User: The target is gamma-glutamylcyclotransferase from Acuticoccus.

Target sequence: MTFSVFGYGSLVNRNTLPPHVSAEPVSLKGWRRAWRASSVAHAGGVCALSVVPGDDTIEGLLVTFDDDYRPVIDAREYRYDALAAEALGAGALIFRANAEADRFGDAGNPVHLSYVDVVIQGFLREFGEAGVERFMATTDGWHVPILDDRAAPRYPRAQQLTENERDLSDRMLRMVDATFMSTDEALP

Starting minibinder: DDDDDDLDDDEVEALFLKLMKVVTKRMASMKNEDEVEKYFKQVANKIDNPKLRKKFEKFMEERLP

Here is the predicted structure of the unmutated complex.
Amino acid sequence: MTFSVFGYGSLVNRNTLPPHVSAEPVSLKGWRRAWRASSVAHAGGVCALSVVPGDDTIEGLLVTFDDDYRPVIDAREYRYDALAAEALGAGALIFRANAEADRFGDAGNPVHLSYVDVVIQGFLREFGEAGVERFMATTDGWHVPILDDRAAPRYPRAQQLTENERDLSDRMLRMVDATFMSTDEALP
Amino acid sequence: DDDDDDLDDDEVEALFLKLMKVVTKRMASMKNEDEVEKYFKQVANKIDNPKLRKKFEKFMEERLP
């Protein structure tokens, strides 16, 4: 038996995936991405991607897992609720921040640049540069500060970036007027 | 008894998946990240097989979305 997850953030990057049966690029109508999966810690917190209902179509990766991996996925998505994504097939799931986590990040719960880089790399590889542009355009919350952690990446599945990938990420973040924190400004 | 040290990768994976069923059910009842981290360390300390312990410890580090 299997189940499927619609990945819309780090799960779009195949290098972050646990063992899986298949992974296929797809789109899903009725959602936007948002920087709205925040930790509850006062300091040293993190903000990850979530989804919100909206009049958009978002691209992602439909990843199919053996049912034995459901606990592994549930633990990875600890701060999320599993919702049905029936348009993608019976048993397809989309994870959305639970009530405790569902808020925009802030300076105490910033987005980590190493995480953004992983997501952008994934979208580039699956959908090309135009796909990265659509990722940026269908994601809310670019006002949330981004912690520049590239010198010592804090995201556990951080990826090596090519120069082109780094330049692309930088260009896209400039286009949305992202603001950055240094690690001196963030608590440890 | 010492056959735990000779488990192949498929056997380790099967034990990991069984372990994760228990771990995930227990963590669903926890209120905060500090409780989860403490619990994960307790679980890791009780794992005798070194391959399984290393795999679980790596998962602890990679648990973020």

Every structure and binding effect discussed here is computed, not measured.

Binder T24 touches target P71 and hydrogen-bonds to its backbone, while binder V36 rests against target Y78. Is T24L+V36F predicted to outperform the starting design?

Reply: No, it is predicted to underperform, and finds no reliable placement. Either larger side chain may crowd the interface, but their effects cannot be separated.

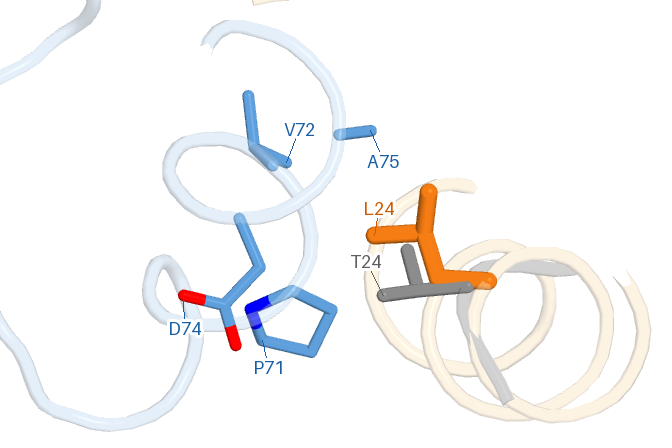
T24L overlaid on the earlier pose near target P71, V72, D74 and A75, with the old side chain gray, the new orange and the target blue. Only one of the repeated predictions is pictured each time, with dashes for its possible hydrogen bonds; the text follows the consensus of the predictions, so the two can differ.

User: Binder L17, in helix 1, lies against target D68 and Y69. How does L17T fare?

Reply: Far worse in the prediction, with no dependable pose. Small, polar threonine probably cannot replace leucine's hydrophobic contact, and it suits helices less well.

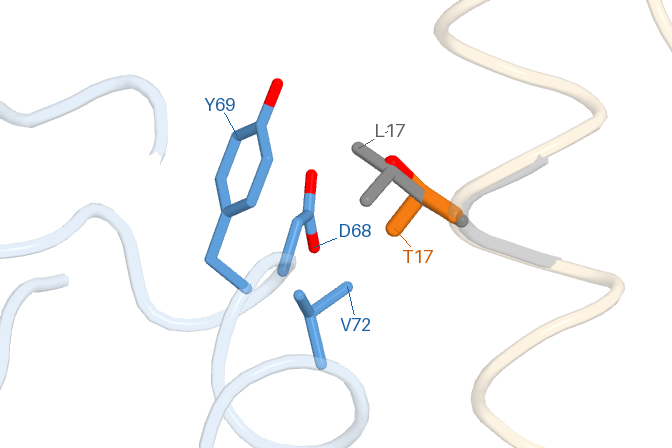
L17T overlaid on the earlier pose beside target D68, Y69 and V72.

User: Binder E13 hydrogen-bonds to target Y69, and binder M20 touches target V72. Does E13D+M20Q improve or spoil binding?

Reply: It is predicted to spoil it badly, leaving the placement uncertain. Aspartate may fall short of the tyrosine, or glutamine may be too polar for the valine.

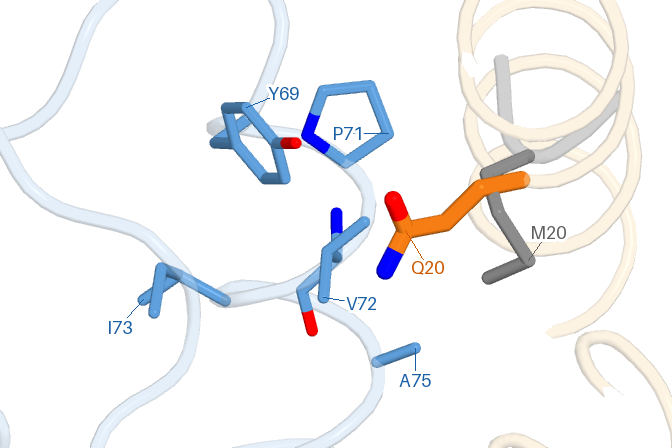
M20Q on the earlier pose near target Y69, P71 and V72.

User: Back to binder T24, which contacts target P71 and bonds to its backbone. Does T24S outperform the incumbent, still the starting design?

Reply: Yes, it is predicted to bind better and becomes the incumbent. Serine still touches the proline but loses the hydrogen bond. Removing threonine's methyl group may let the helix sit more comfortably.

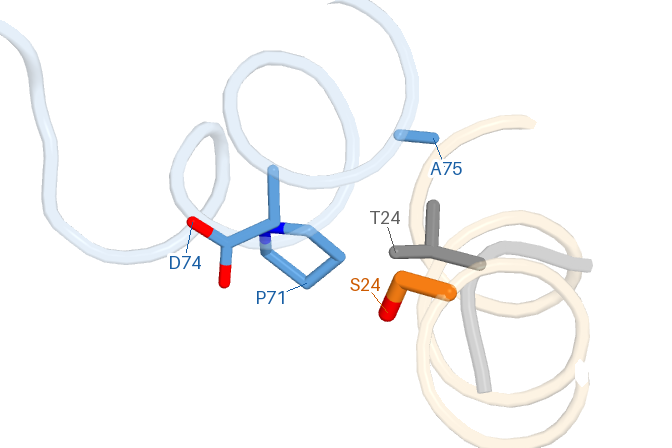
T24S beside target P71, D74 and A75.

User: Binder loop residue N32 hydrogen-bonds through its backbone to target Y78. How does N32H compare?

Reply: It fares better in the model and is kept. Histidine rests against target V40, and binder E33 gains a backbone-to-backbone hydrogen bond with that valine. The ring plausibly helps draw the two loops together.

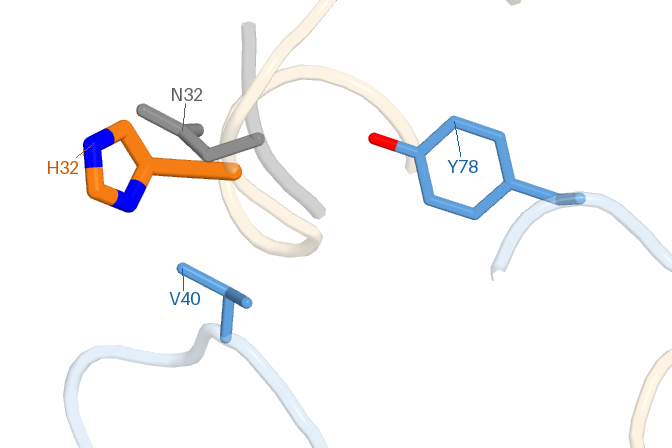
N32H with target V40 and Y78.

User: Binder D34 touches target H42 and bonds to its backbone. Binder P65 contacts target A48 and Y80, its backbone bonding to S10 and Y155. Does D34E+P65V help or hurt?

Reply: Seemingly neither, by prediction, so the incumbent stays. Binder E34 grazes target A41, while V65 meets target A48 and Y115 and bonds through its backbone to R157. Helix 2 gains hydrogen bonds as contacts with target V40 disappear, perhaps an even trade.

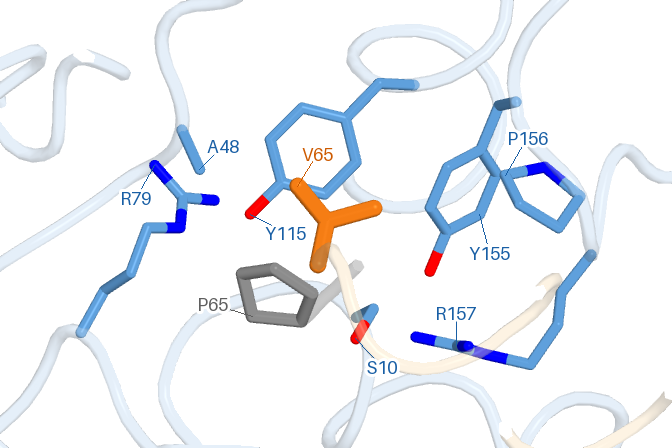
P65V among target S10, A48, Y115, Y155 and R157.

User: Next to that proline, binder L64 touches target Y155 and P156, its backbone bonding to R157. Does L64F+P65G beat the incumbent?

Reply: No, its predicted binding is weaker. Neither new residue holds a steady contact, and the pose shifts, gaining helix 3 contacts but separating binder H32 from target V40. A looser tail may be responsible.

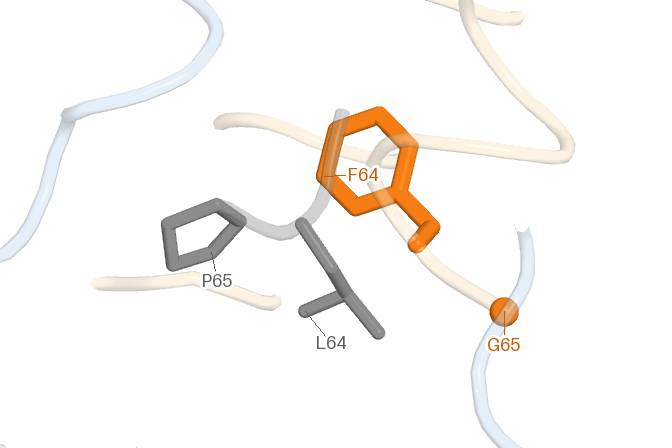
L64F+P65G, with the old binder overlaid on the new pose.

User: How does L17F fare, given that binder L17 sits against target D68 and Y69?

Reply: Worse, as modelled. Phenylalanine keeps both neighbours, but binder M30 loses its backbone bond to target Y78, and binder D34 leaves target H42. The bulkier ring may disturb the fit farther along the interface.

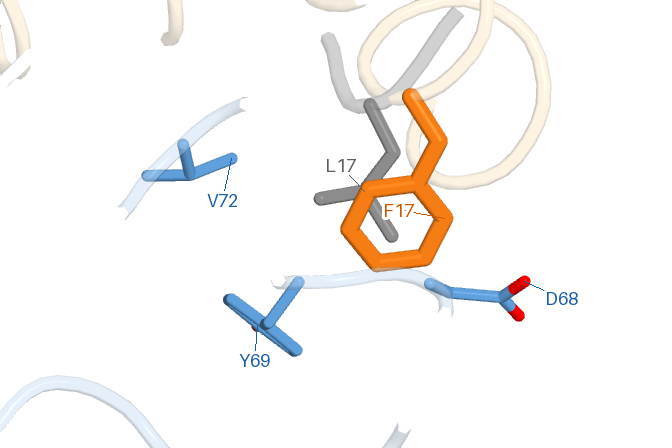
L17F beside target D68, Y69 and V72.

User: Binder M27 contacts target A75 and Y78, while binder R63 only brushes target A75, R76, Y78 and R157. Does M27V+R63V improve or spoil binding?

Reply: It improves predicted binding, and both changes carry forward. Both valines touch target Y78, and V63 also meets target R76 and bonds through its backbone to R79. Binder E33 gains hydrogen bonds to target S39, V40 and A41, though some earlier loop contacts go. Compact hydrophobic groups may fit better around the tyrosine, but neither change can take sole credit.

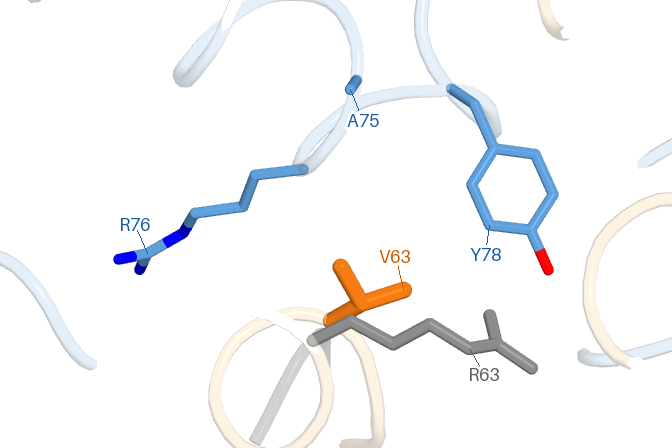
R63V with target A75, R76 and Y78.

User: Binder M20 leans on target V72. Does M20E outperform the new incumbent?

Reply: No, it is predicted to do far worse, with no credible pose. Burying a charge against valine, near the target's acidic D68, is probably costly.

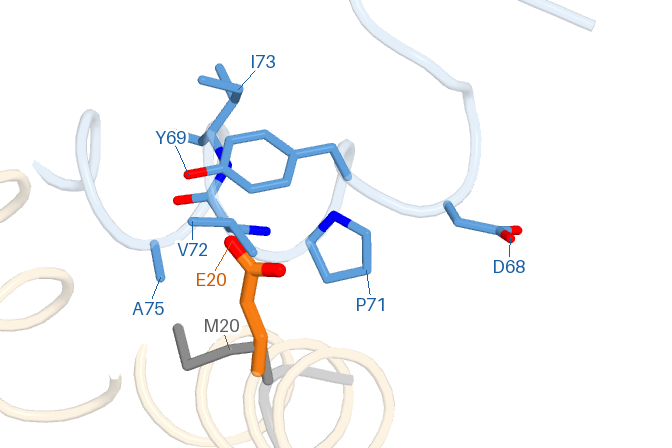
M20E on the earlier pose near target D68, P71 and V72.

User: Binder E33 hydrogen-bonds to target S39, V40 and A41, touches Y78 and forms a salt bridge with R79. Binder P65 now touches target V46. How does E33D+P65G fare?

Reply: About equally in the prediction, so it is not kept. Aspartate retains the salt bridge and bonds to target V40 and Y78, while glycine only skims target R154 and P156. The shorter acid seems a workable substitute.

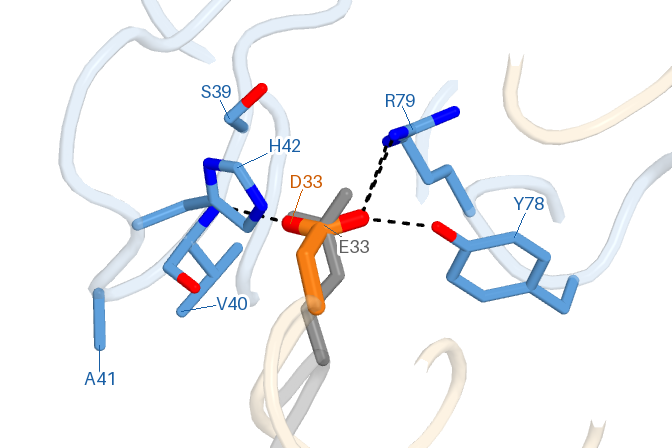
E33D among target S39, V40, H42, Y78 and R79.

User: Binder V63 contacts target R76 and Y78 and bonds to R79. With the same glutamate shortened again, does E33D+V63L help or hurt?

Reply: Predicted binding hardly moves, and the incumbent stays. Aspartate bonds as in the previous variant, while leucine touches only target R76. Binder V27 and F40 lose target Y78, possibly offset by binder S24 and K31 reaching target A75 and E100, respectively.

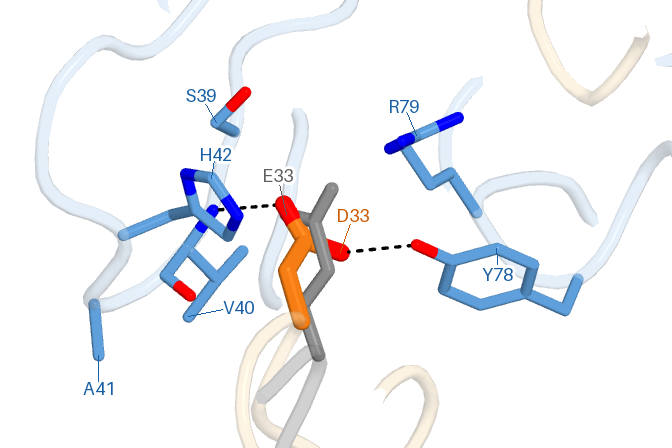
E33D beside target S39, V40, Y78 and R79.

User: Binder F16 rests on target V72, and E33 bonds to the target loop around V40. Does F16P+E33Q beat the incumbent?

Reply: No, it falls far behind in the prediction and has no settled placement. Proline probably disrupts helix 1, and glutamine cannot form the salt bridge, so either could contribute.

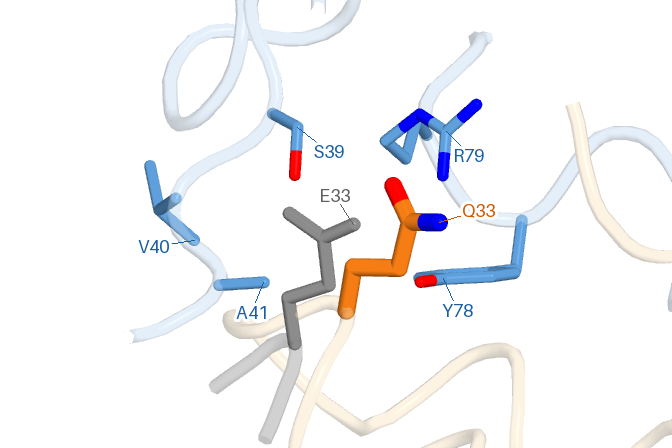
E33Q on the earlier pose near target S39, V40, Y78 and R79.

User: Binder L17 still touches target D68 and Y69. How does L17W compare?

Reply: It fares far worse computationally. Tryptophan keeps both neighbours, while binder E33 loses bonds to target S39 and A41 and other contacts appear. That hardly explains so large a drop, but the threonine and phenylalanine results also suggest a site sized for leucine.

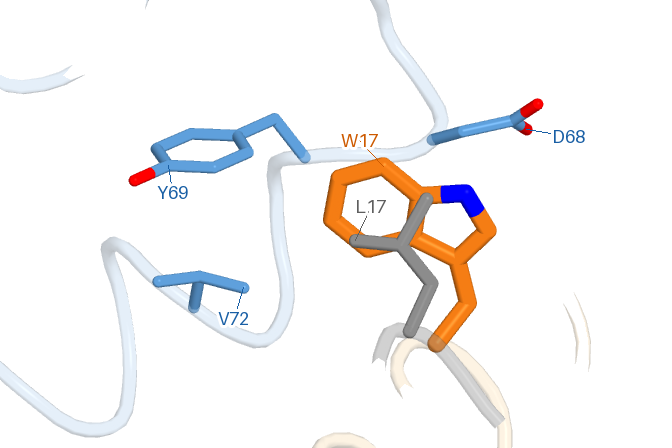
L17W beside target D68, Y69 and V72.

User: Binder E13 now only grazes target Y69, and binder F40 lies against target Y78. Does E13V+F40R improve or spoil binding?

Reply: It is expected to spoil it severely, and no trustworthy pose emerges. Arginine may bring charge into a hydrophobic contact, though valine could also unsettle helix 1.

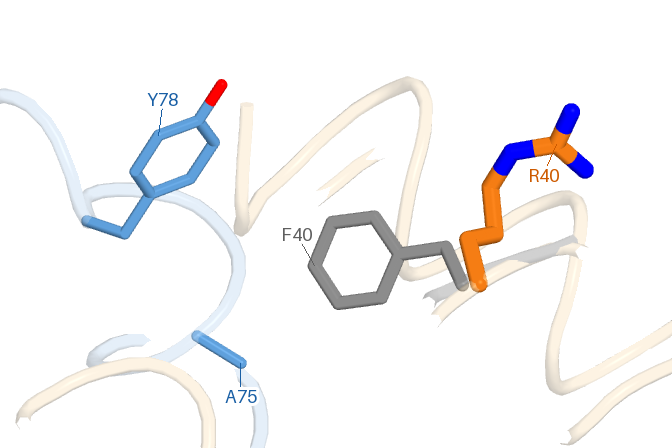
F40R on the earlier pose near target A75 and Y78.

User: Does F16I alone, replacing the binder's ring against target V72, outperform the incumbent?

Reply: No, predicted binding is far poorer and the placement unresolved. Hydrophobicity alone seems insufficient, so the ring's shape or reach probably matters.

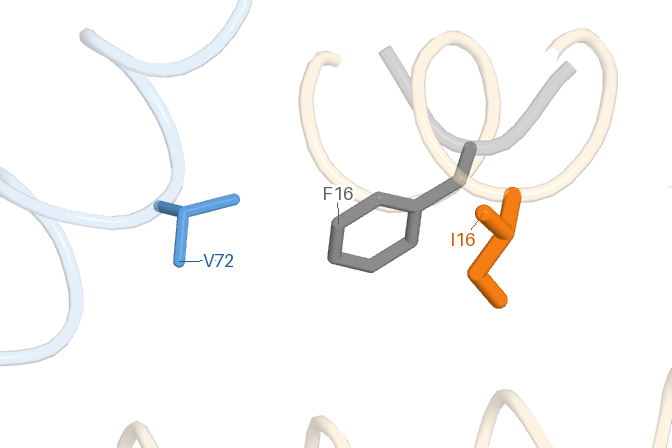
F16I on the earlier pose beside target V72.

User: Binder E61 touches target P156, and binder V63 engages target R76, Y78 and R79. How does E61L+V63M fare?

Reply: Worse, by prediction. Leucine scarcely reaches the proline, and methionine keeps target R76 and Y78 but loses the bond to R79. The tail gains contacts, yet binder V27 and F40 lose target Y78. Those two losses also occur in the neutral E33D+V63L variant, so the cause is unclear.

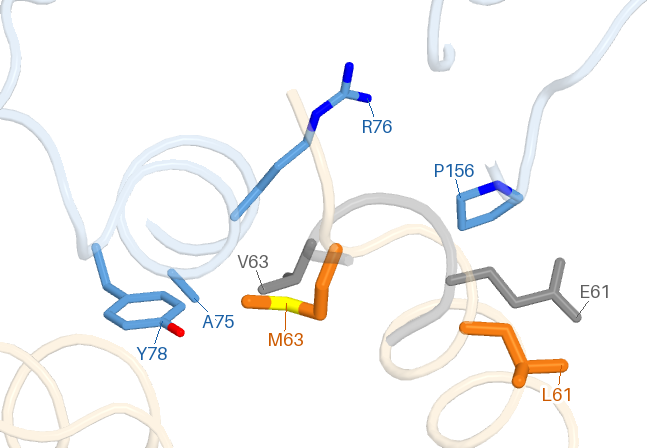
E61L+V63M with target A75, R76, Y78 and P156.

User: With binder E33 bonded to the target loop around V40 and binder E61 against target P156, does E33D+E61Y help or hurt?

Reply: It helps predicted binding and becomes the incumbent. Tyrosine rests on the proline, while aspartate bonds to target V40 and Y78 without the R79 salt bridge. Binder S24, K31 and H32 gain contacts, though binder F40 leaves target Y78. Aromatic rings pair well with proline, and the other E33D variants are neutral, which hints at E61Y without isolating it.

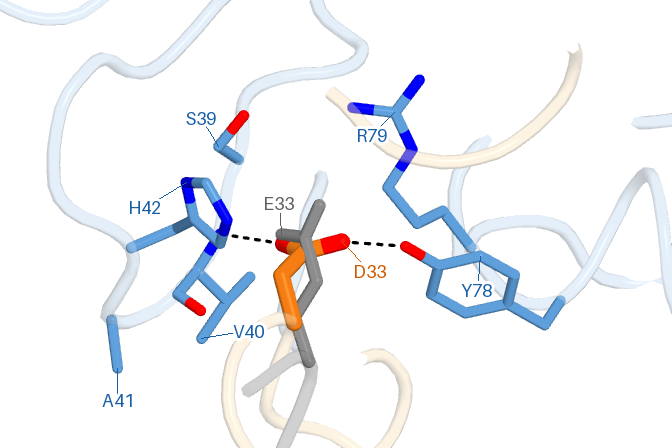
E33D with target S39, V40, H42, Y78 and R79.

User: Which design is best overall?

Reply: The one carrying T24S+M27V+N32H+E33D+E61Y+R63V. It is predicted to bind far better than the start, with a confidently modelled interface.

Its sequence: DDDDDDLDDDEVEALFLKLMKVVSKRVASMKHDDEVEKYFKQVANKIDNPKLRKKFEKFMYEVLP

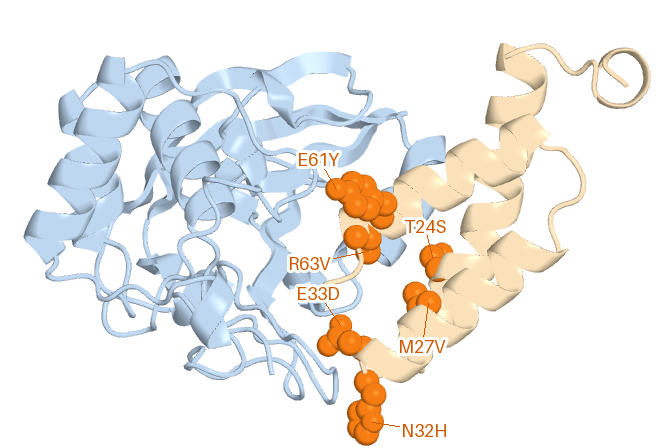
The final complex, with the target pale blue, the binder pale orange and changed side chains as orange spheres.

User: What does this target want from a binder?

Reply: Against the target helix spanning D68 to V72, the predictions favor a closely fitted hydrophobic face: phenylalanine at binder position 16, leucine at 17 and methionine at 20, followed by a small serine at 24. Around target Y78, they favor valines at binder 27 and 63, introduced together, alongside the original V36.

For the target loop from S39 to H42, they favor histidine at binder 32 and a hydrogen-bonding acid at 33. The best design pairs aspartate there with a tyrosine at 61 against target P156.

They argue against charge at binder 20, losing the ring at 16, and threonine or aromatics at 17. From paired changes only, they also discourage extra bulk at 24 and 36, arginine at 40, and tail changes that release both 64 and 65 from the target.